Student: The target is aminopyrimidine aminohydrolase from Actinomycetes: MPEPASAPHPNPPEPPGPPLSARLISRNTADWEQALGMRFVREVTSDTVSDSVFARYLHFEREFVDTAARLAGAAVREAPTHAALAGHARTLHALVTDQYAYFTEALRTTGVPETGDRAGAQAATLTEEVLSAADSLGYAGVVTCMYAAESLYRQWCAAAVRTPSARTEVADWVRLHTVAPFTTQVRFLEDEIDALDSTPAAEAELVAVFGRVLAAEVLFHDAAYIE

The starting binder is: KYIFFFYFLYRLLQWIIAFGGDDDDYKDDVKDAKEMLKYLKKRRKEHKKKGISIDEYFKDVYPEARKFFLKYYNRQLKK

In silico complex, binder last:
């Protein structure tokens, strides 16, 4: 019984496809490029952002810390492993500081930029989006929201740091987002996302959330330009 | 001005201690962060005893705080 001398042999296994963390970005290319091209990013990169816009932005960032802490708390609650729980607990600890009352008092006495109700409402859309995703999609939704925000900053800050602002406060803000522990946190989120056991339907929901968070990030930063 | 720098610096210090405490590659960073927190606390106590405003406090400690930040930043670039 002769064996076929030239019988097709099985093709080698295809290499694994891109991980989910990469697919979240590639399946949101339009929103991703729009967020990377937003006015705030362009103006920080070209060192043309006004002092007043940068101050309003930092005020909104400070206000968002409460939301970020609540999101980290949701991640702790929903974490699928002890290692993930511990990682998110460390994030939560960093966001809630023993110095909270100290900074509350300091901000009360030094003044903060005046912001109007319309600007505040627009900045708050980011809070609304991430808390809604946390309520509806559990752990996968929480880490996807975190990753959308953090990976966006990793990307544009890595570019912007090459032409640092002449103003130390702007340059230092960009520098903060190019090194550990920030970059360690982004890699942690990638690992958590890539370990998710997602069906195609579940992935589609995460892709949609990722895009909505990118859009909310643009609105958040644009709010700094509303007088 | 100084208030937002110190706001993010305290967040950075807490972040370093929380994430770096389990990693030998970050032991020097954790040590430096703990020392910076101790320095800031000690200087605040001294300034409060003298009735110095929080704005003057931040201005007075800013050079050392920024020196810490740049040292930390440059160390991370080498990793």
């Amino acid at each position: 019984m002769p064996e076929p001398a030239s019988a097709p042999h099985p093709n080698p296994p295809e290499p694994p496809g891109p991980p989910l963390s990469a697919r979240l970005i590639s399946r949101n290319t339009a929103d991703w490029e729009q967020a990377l091209g937003m006015r705030f990013v362009r103006e920080v990169t070209s060192d043309t952002v006004s002092d007043s816009v940068f101050a309003r932005y930092l005020h909104f960032e400070r206000e968002f810390v409460d939301t970020a802490a609540r999101l980290a708390g949701a991640a702790v609650r929903e974490a699928p492993t002890h290692a993930a729980l511990a990682g998110h607990a460390r994030t939560l600890h960093a966001l809630v500081t023993d110095q909270y009352a100290y900074f509350t008092e300091a901000l009360r006495t030094t003044g903060v930029p005046e912001t109007g109700d319309r600007a505040g409402a627009q900045a708050a859309t980011l809070t609304e989006e991430v808390l809604s995703a946390a309520d509806s999609l559990g752990y996968a939704g929480v880490v996807t929201c975190m990753y959308a925000a953090e990976s966006l900053y990793r990307q544009w800050c890595a570019a912007a740091v090459r032409t640092p602002s002449a103003r130390t406060e702007v340059a230092d803000w960009v520098r903060l987002h190019t090194v550990a522990p920030f970059t360690t946190q982004v890699r942690f989120l990638e690992d958590e996302i890539d370990a998710l056991d997602s069906t195609p339907a579940a992935e589609a929901e995460l892709v949609a959330v990722f895009g909505r968070v990118l859009a909310a990030e643009v609105l958040f930063h644009d709010a700094a330009y509303i007088e | 001005k100084y208030i937002f720098f110190f706001y993010f610096l305290y967040r950075l210090l807490q972040w370093i201690i929380a994430f770096g405490g389990d990693d030998d590659d970050y032991k020097d960073d954790v040590k430096d962060a703990k020392e910076m927190l101790k320095y800031l606390k000690k200087r605040r106590k001294e300034h409060k005893k003298k009735g110095i405003s929080i704005d003057e406090y931040f201005k007075d400690v800013y050079p050392e705080a920024r020196k810490f930040f740049l040292k930390y930043y440059n160390r991370q670039l080498k990793k």

Tutor: All structures and effects of edits here are predicted, not measured.

Student: What does Y7→I/W15→M/Y73→F do to the binder?

Tutor: Y7 starts against the target's R62, V65 and F103, W15 against A94, P181 and F182, and Y73 against R175 and V179. The variant is predicted to be severely damaging. I7 trades R62 and V65 for L107, M15 loses A94, and F73 keeps both neighbors. Shrinking two aromatic residues may be responsible, though neither edit is isolated.

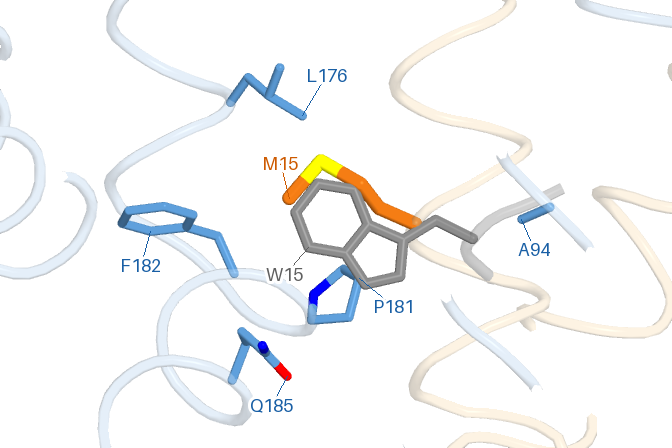
W15→M is shown with the old side chain gray, the new one orange, and target residues including A94, P181 and F182 blue. Each close-up shows one of several predicted models, with close polar atoms joined by dashes; a bond that most other predictions lack is treated as absent in the text.

Student: What about Y10→W?

Tutor: Y10 lies against the target's Q99 and F103. Computed binding goes down. W10 keeps only Q99, suggesting that the larger ring fits poorly beside F103.

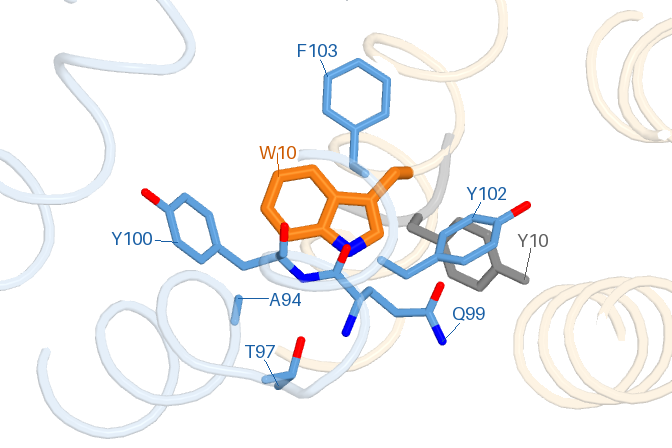
Y10→W appears with target Q99, Y102 and F103.

Student: And L12→F/W15→Q/I54→L?

Tutor: On the target, L12 touches L176 and P181, W15 touches A94, P181 and F182, and I54 touches Y102 and A106. This combination is computed to be favorable and becomes the working design. F12 adds A180, Q15 retains only P181, and L54 keeps the same partners. The binder's R11 also gains a salt bridge to target E61. Broader nonpolar coverage by F12 may help, but the edits share the credit.

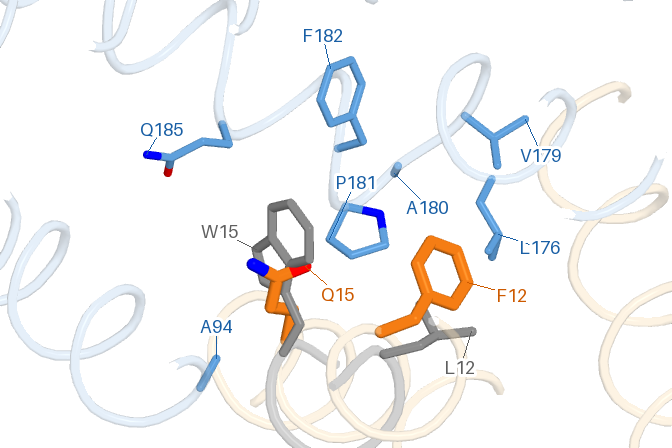
L12→F/W15→Q appears with target L176, A180 and P181.

Student: How does R11→S/F12→N/I16→V fare?

Tutor: R11 pairs with target E61, F12 covers L176, A180 and P181, and I16 meets P181. Computed binding falls sharply. S11 exchanges the salt bridge for a backbone hydrogen bond to target Q99, N12 reaches only L176, and V16 still meets P181. Losing both charge pairing and nonpolar coverage is a plausible cause.

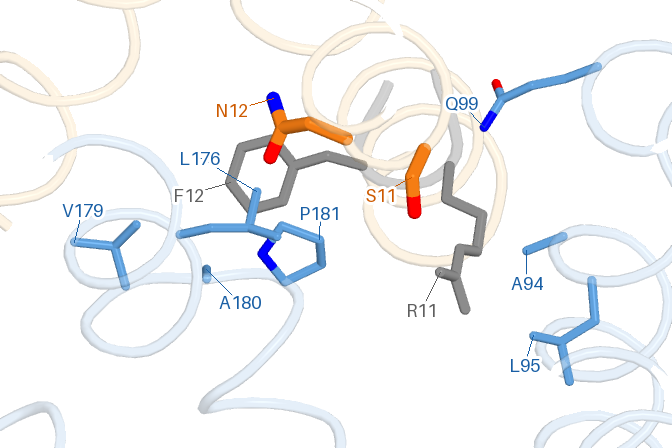
R11→S/F12→N is drawn with target Q99, L176 and P181.

Student: What happens with F12→M?

Tutor: The ring spans the target's L176, A180 and P181. Replacing it is expected to reduce affinity. Methionine holds only L176, so a flexible chain seems to cover this patch less well than a flat ring.

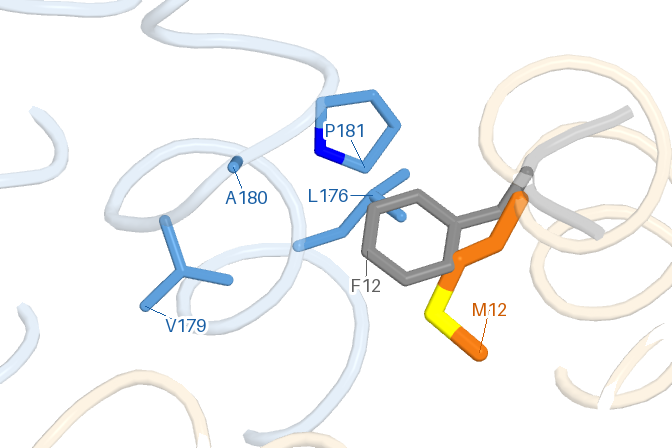
F12→M is shown beside target L176, A180 and P181.

Student: And Y10→M?

Tutor: In the working design, Y10 contacts target Q99, Y102 and F103. The edit is computed to be unfavorable. M10 misses Y102, and the binder's R11 loses its salt bridge. Tyrosine may better match these two aromatic neighbors.

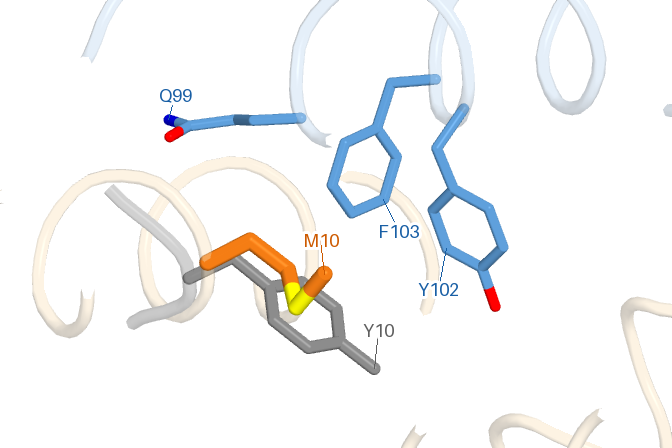
Y10→M appears with target Q99, Y102 and F103.

Student: What comes of I3→W/Y10→W/F19→D?

Tutor: I3 rests on the target's F103, A106 and L107, Y10 on Q99, Y102 and F103, and F19 on R90. The variant is predicted to be damaging. W3 shifts to target L58 and R62, W10 again keeps only Q99, and D19 forms a salt bridge with R90. That new pair apparently cannot offset the disturbed packing and the loss of binder R11's bridge.

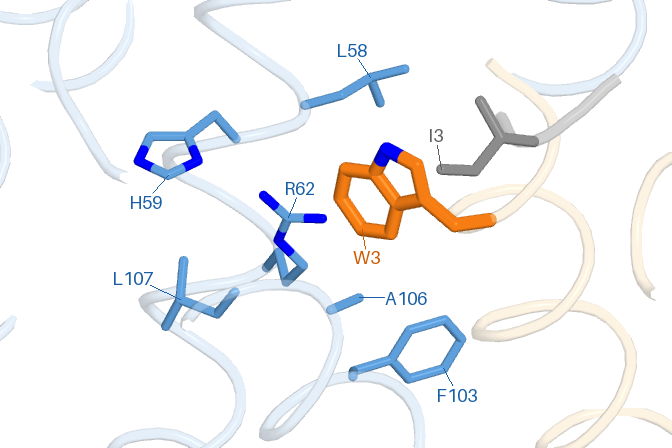
I3→W is drawn with target L58, R62, F103 and L107.

Student: What about G20→L?

Tutor: G20, in the binder's first helix, has no consistent contact with the target. The edit is expected to enhance affinity, and it joins the working design. L20 reaches target A180 and P181, while the neighboring F19 gains target T91 and Q185. Leucine probably covers nonpolar surface that glycine cannot reach, and it may also steady the helix.

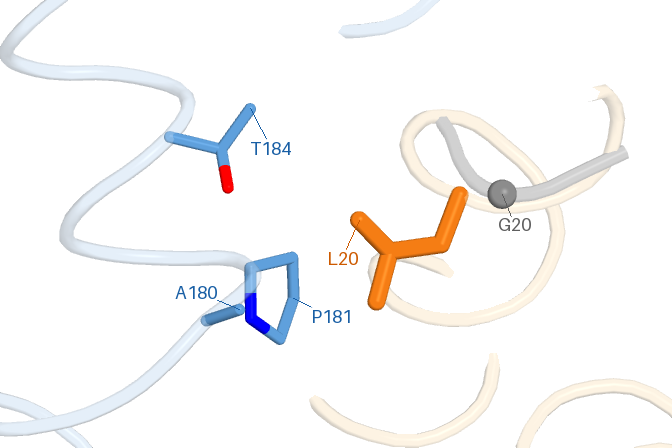
G20→L appears with target A180, P181 and T184.

Student: With L20 present, what does F12→M do?

Tutor: F12 now sits against target L176 and P181. Computed binding drops here too. M12 makes no lasting target contact, which supports the inference that this patch suits a ring.

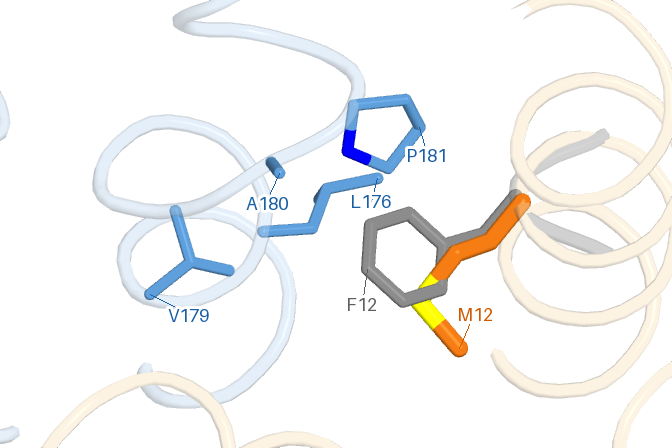
F12→M is drawn with target L176, V179, A180 and P181.

Student: And F8→M?

Tutor: F8 nestles among the target's L58, W173 and L176. This edit is computed to be unfavorable. M8 keeps the latter two but exchanges L58 for D172, and that acidic residue is likely a poorer partner for a nonpolar chain.

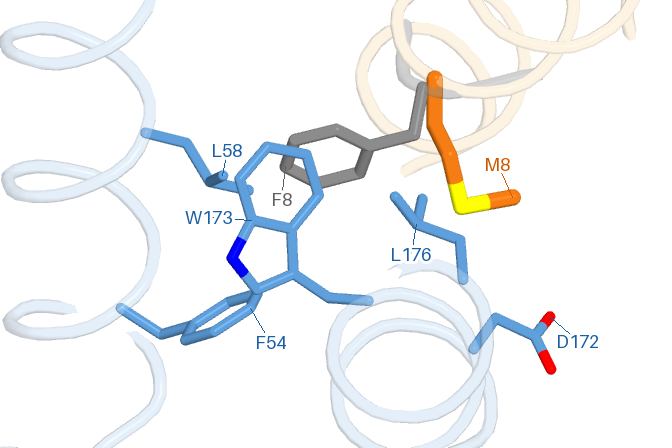
F8→M appears with target L58, D172, W173 and L176.

Student: How about K1→H/F5→R/Q76→L?

Tutor: K1, F5 and Q76 touch target E169, D172 and V179, respectively. The variant is expected to reduce affinity greatly. H1 only grazes target T110, R5 forms a salt bridge with E169, and L76 adds A180. The binder's unedited Y7 loses target E61 and R62, so the first helix may sit differently, though no single edit can be blamed.

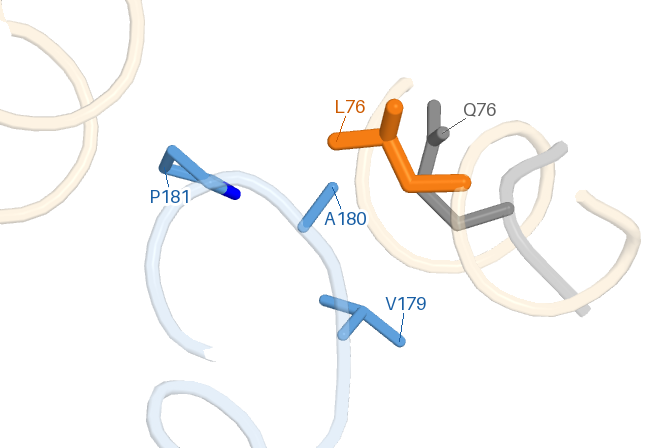
Q76→L is shown with target V179, A180 and P181.

Student: What does F58→Y change?

Tutor: F58, in the binder's third helix, leans on target Y102 and F103. Adding the hydroxyl is predicted to be damaging. Y58 loses F103, as does the binder's F6. The polar group may unsettle this cluster of rings, despite a new salt bridge elsewhere.

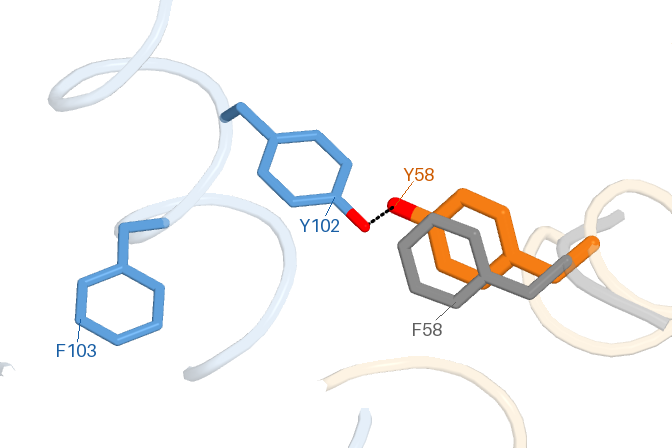
F58→Y appears beside target Y102 and F103.

Student: And F8→Y/R11→K/Y73→L?

Tutor: On the target, F8 contacts L58, W173 and L176, R11 pairs with E61 near the like-charged R62, and Y73 meets R175 and V179. Computed binding goes down steeply. Y8 adds D172 and E169, hydrogen bonding to the latter's backbone, but K11 leaves E61 for Q99 and L73 loses V179. The binder's Y7 also loses E61. Those losses may outweigh the gains; keeping a positive charge does not guarantee keeping a salt bridge.

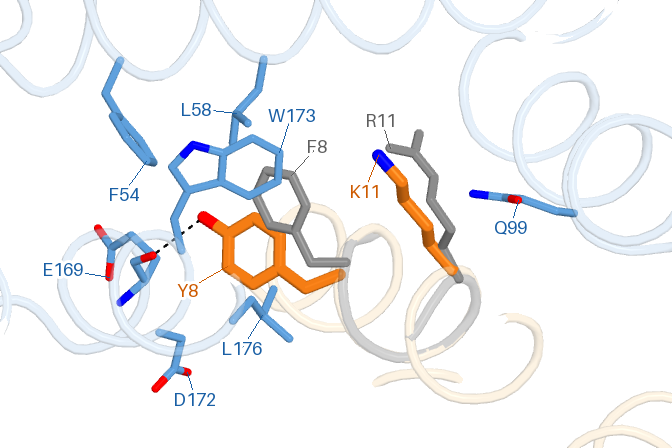
F8→Y/R11→K is drawn with target L58, Q99, E169 and W173.

Student: What about I16→A?

Tutor: I16 touches target P181. Trimming it is computed to be unfavorable. Alanine still touches P181, so the direct contacts do not explain the result. Binder R11 loses its salt bridge, hinting at an indirect effect.

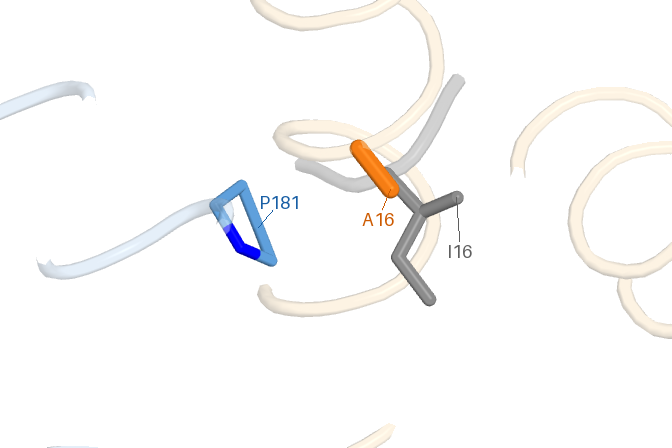
I16→A is shown beside target P181.

Student: How does F4→Y/L20→Q/L70→Q turn out?

Tutor: F4 sits among the target's F54, A55, L58, L107 and E169, L20 covers A180 and P181, and L70 just brushes D172. The combination is predicted to be highly damaging. Y4 loses F54, Q20 loses A180, and Q70 has no stable target partner. Adding polar groups at largely nonpolar sites is a likely cause, though the edits cannot be separated.

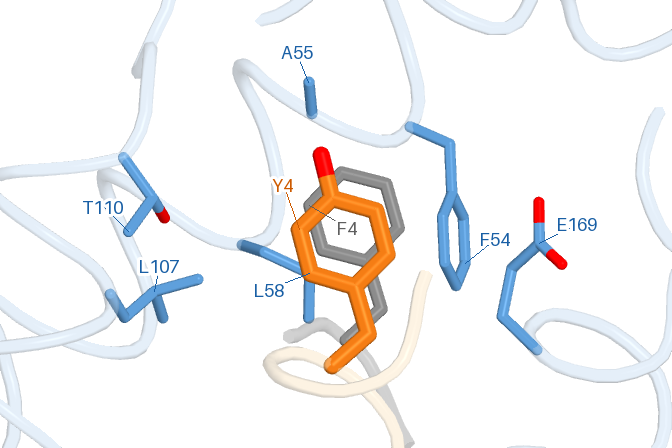
F4→Y appears with target F54, A55, L58 and L107.

Student: And Y7→F/F12→L/F19→Y?

Tutor: Y7 contacts the target's L58, E61, R62 and F103, with hydrogen bonds to E61 and the R62 backbone. F12 touches target L176 and P181, and F19 touches R90, T91 and Q185. The variant is expected to reduce affinity. F7 lacks both hydrogen bonds and L12 loses L176, while Y19 adds P181 and a hydrogen bond to T91. With binder R11's bridge also gone, weaker anchoring around E61 may contribute.

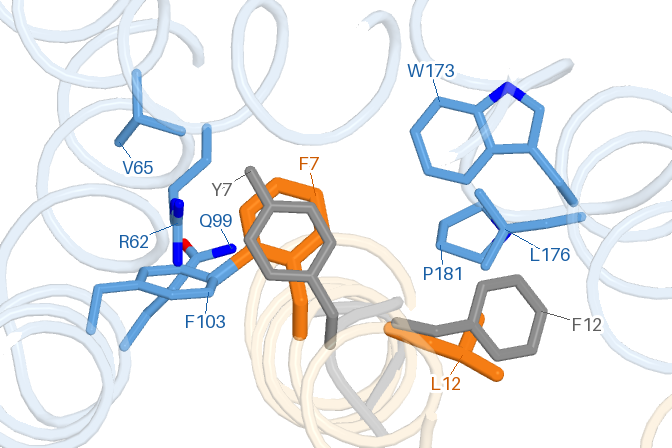
Y7→F/F12→L is drawn with target R62, F103, L176 and P181.

Student: Which design is best overall?

Tutor: The working design carrying L12→F/W15→Q/G20→L/I54→L is computed to be far more favorable than the start, and its interface is predicted with confidence. Its sequence is: KYIFFFYFLYRFLQQIIAFLGDDDDYKDDVKDAKEMLKYLKKRRKEHKKKGISLDEYFKDVYPEARKFFLKYYNRQLKK

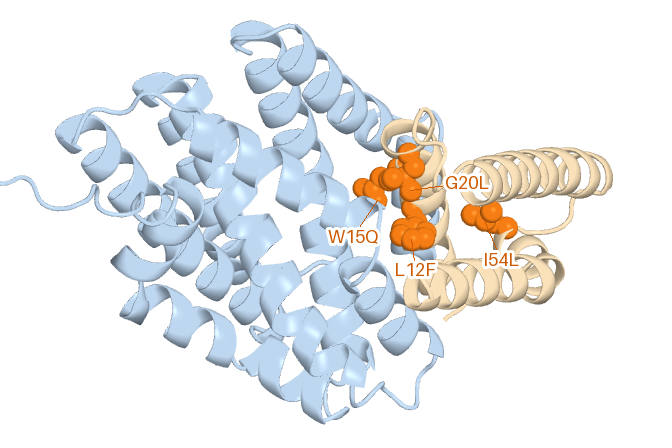
The final complex shows the target in pale blue and the binder in pale orange, with side chains that differ from the start as orange spheres.

Student: What does this target want from a binder?

Tutor: The predictions favor a first helix rich in aromatic and nonpolar side chains. Single edits support phenylalanine at binder position 8 against target L58, W173 and L176, and at position 12 against L176 and P181. They also support the binder's I16 and L20 near target P181, and its Y10 and third-helix F58 near target F103.

Combined edits suggest, less firmly, keeping binder F4 in its mostly nonpolar pocket, with Y7's hydroxyl and R11's guanidinium group directed at target E61.

The predictions disfavor methionine at binder positions 8, 10 and 12, tryptophan at 10, alanine at 16 and tyrosine at 58. They favor preserving close nonpolar packing and the bonds to E61 over trading them for new polar contacts elsewhere.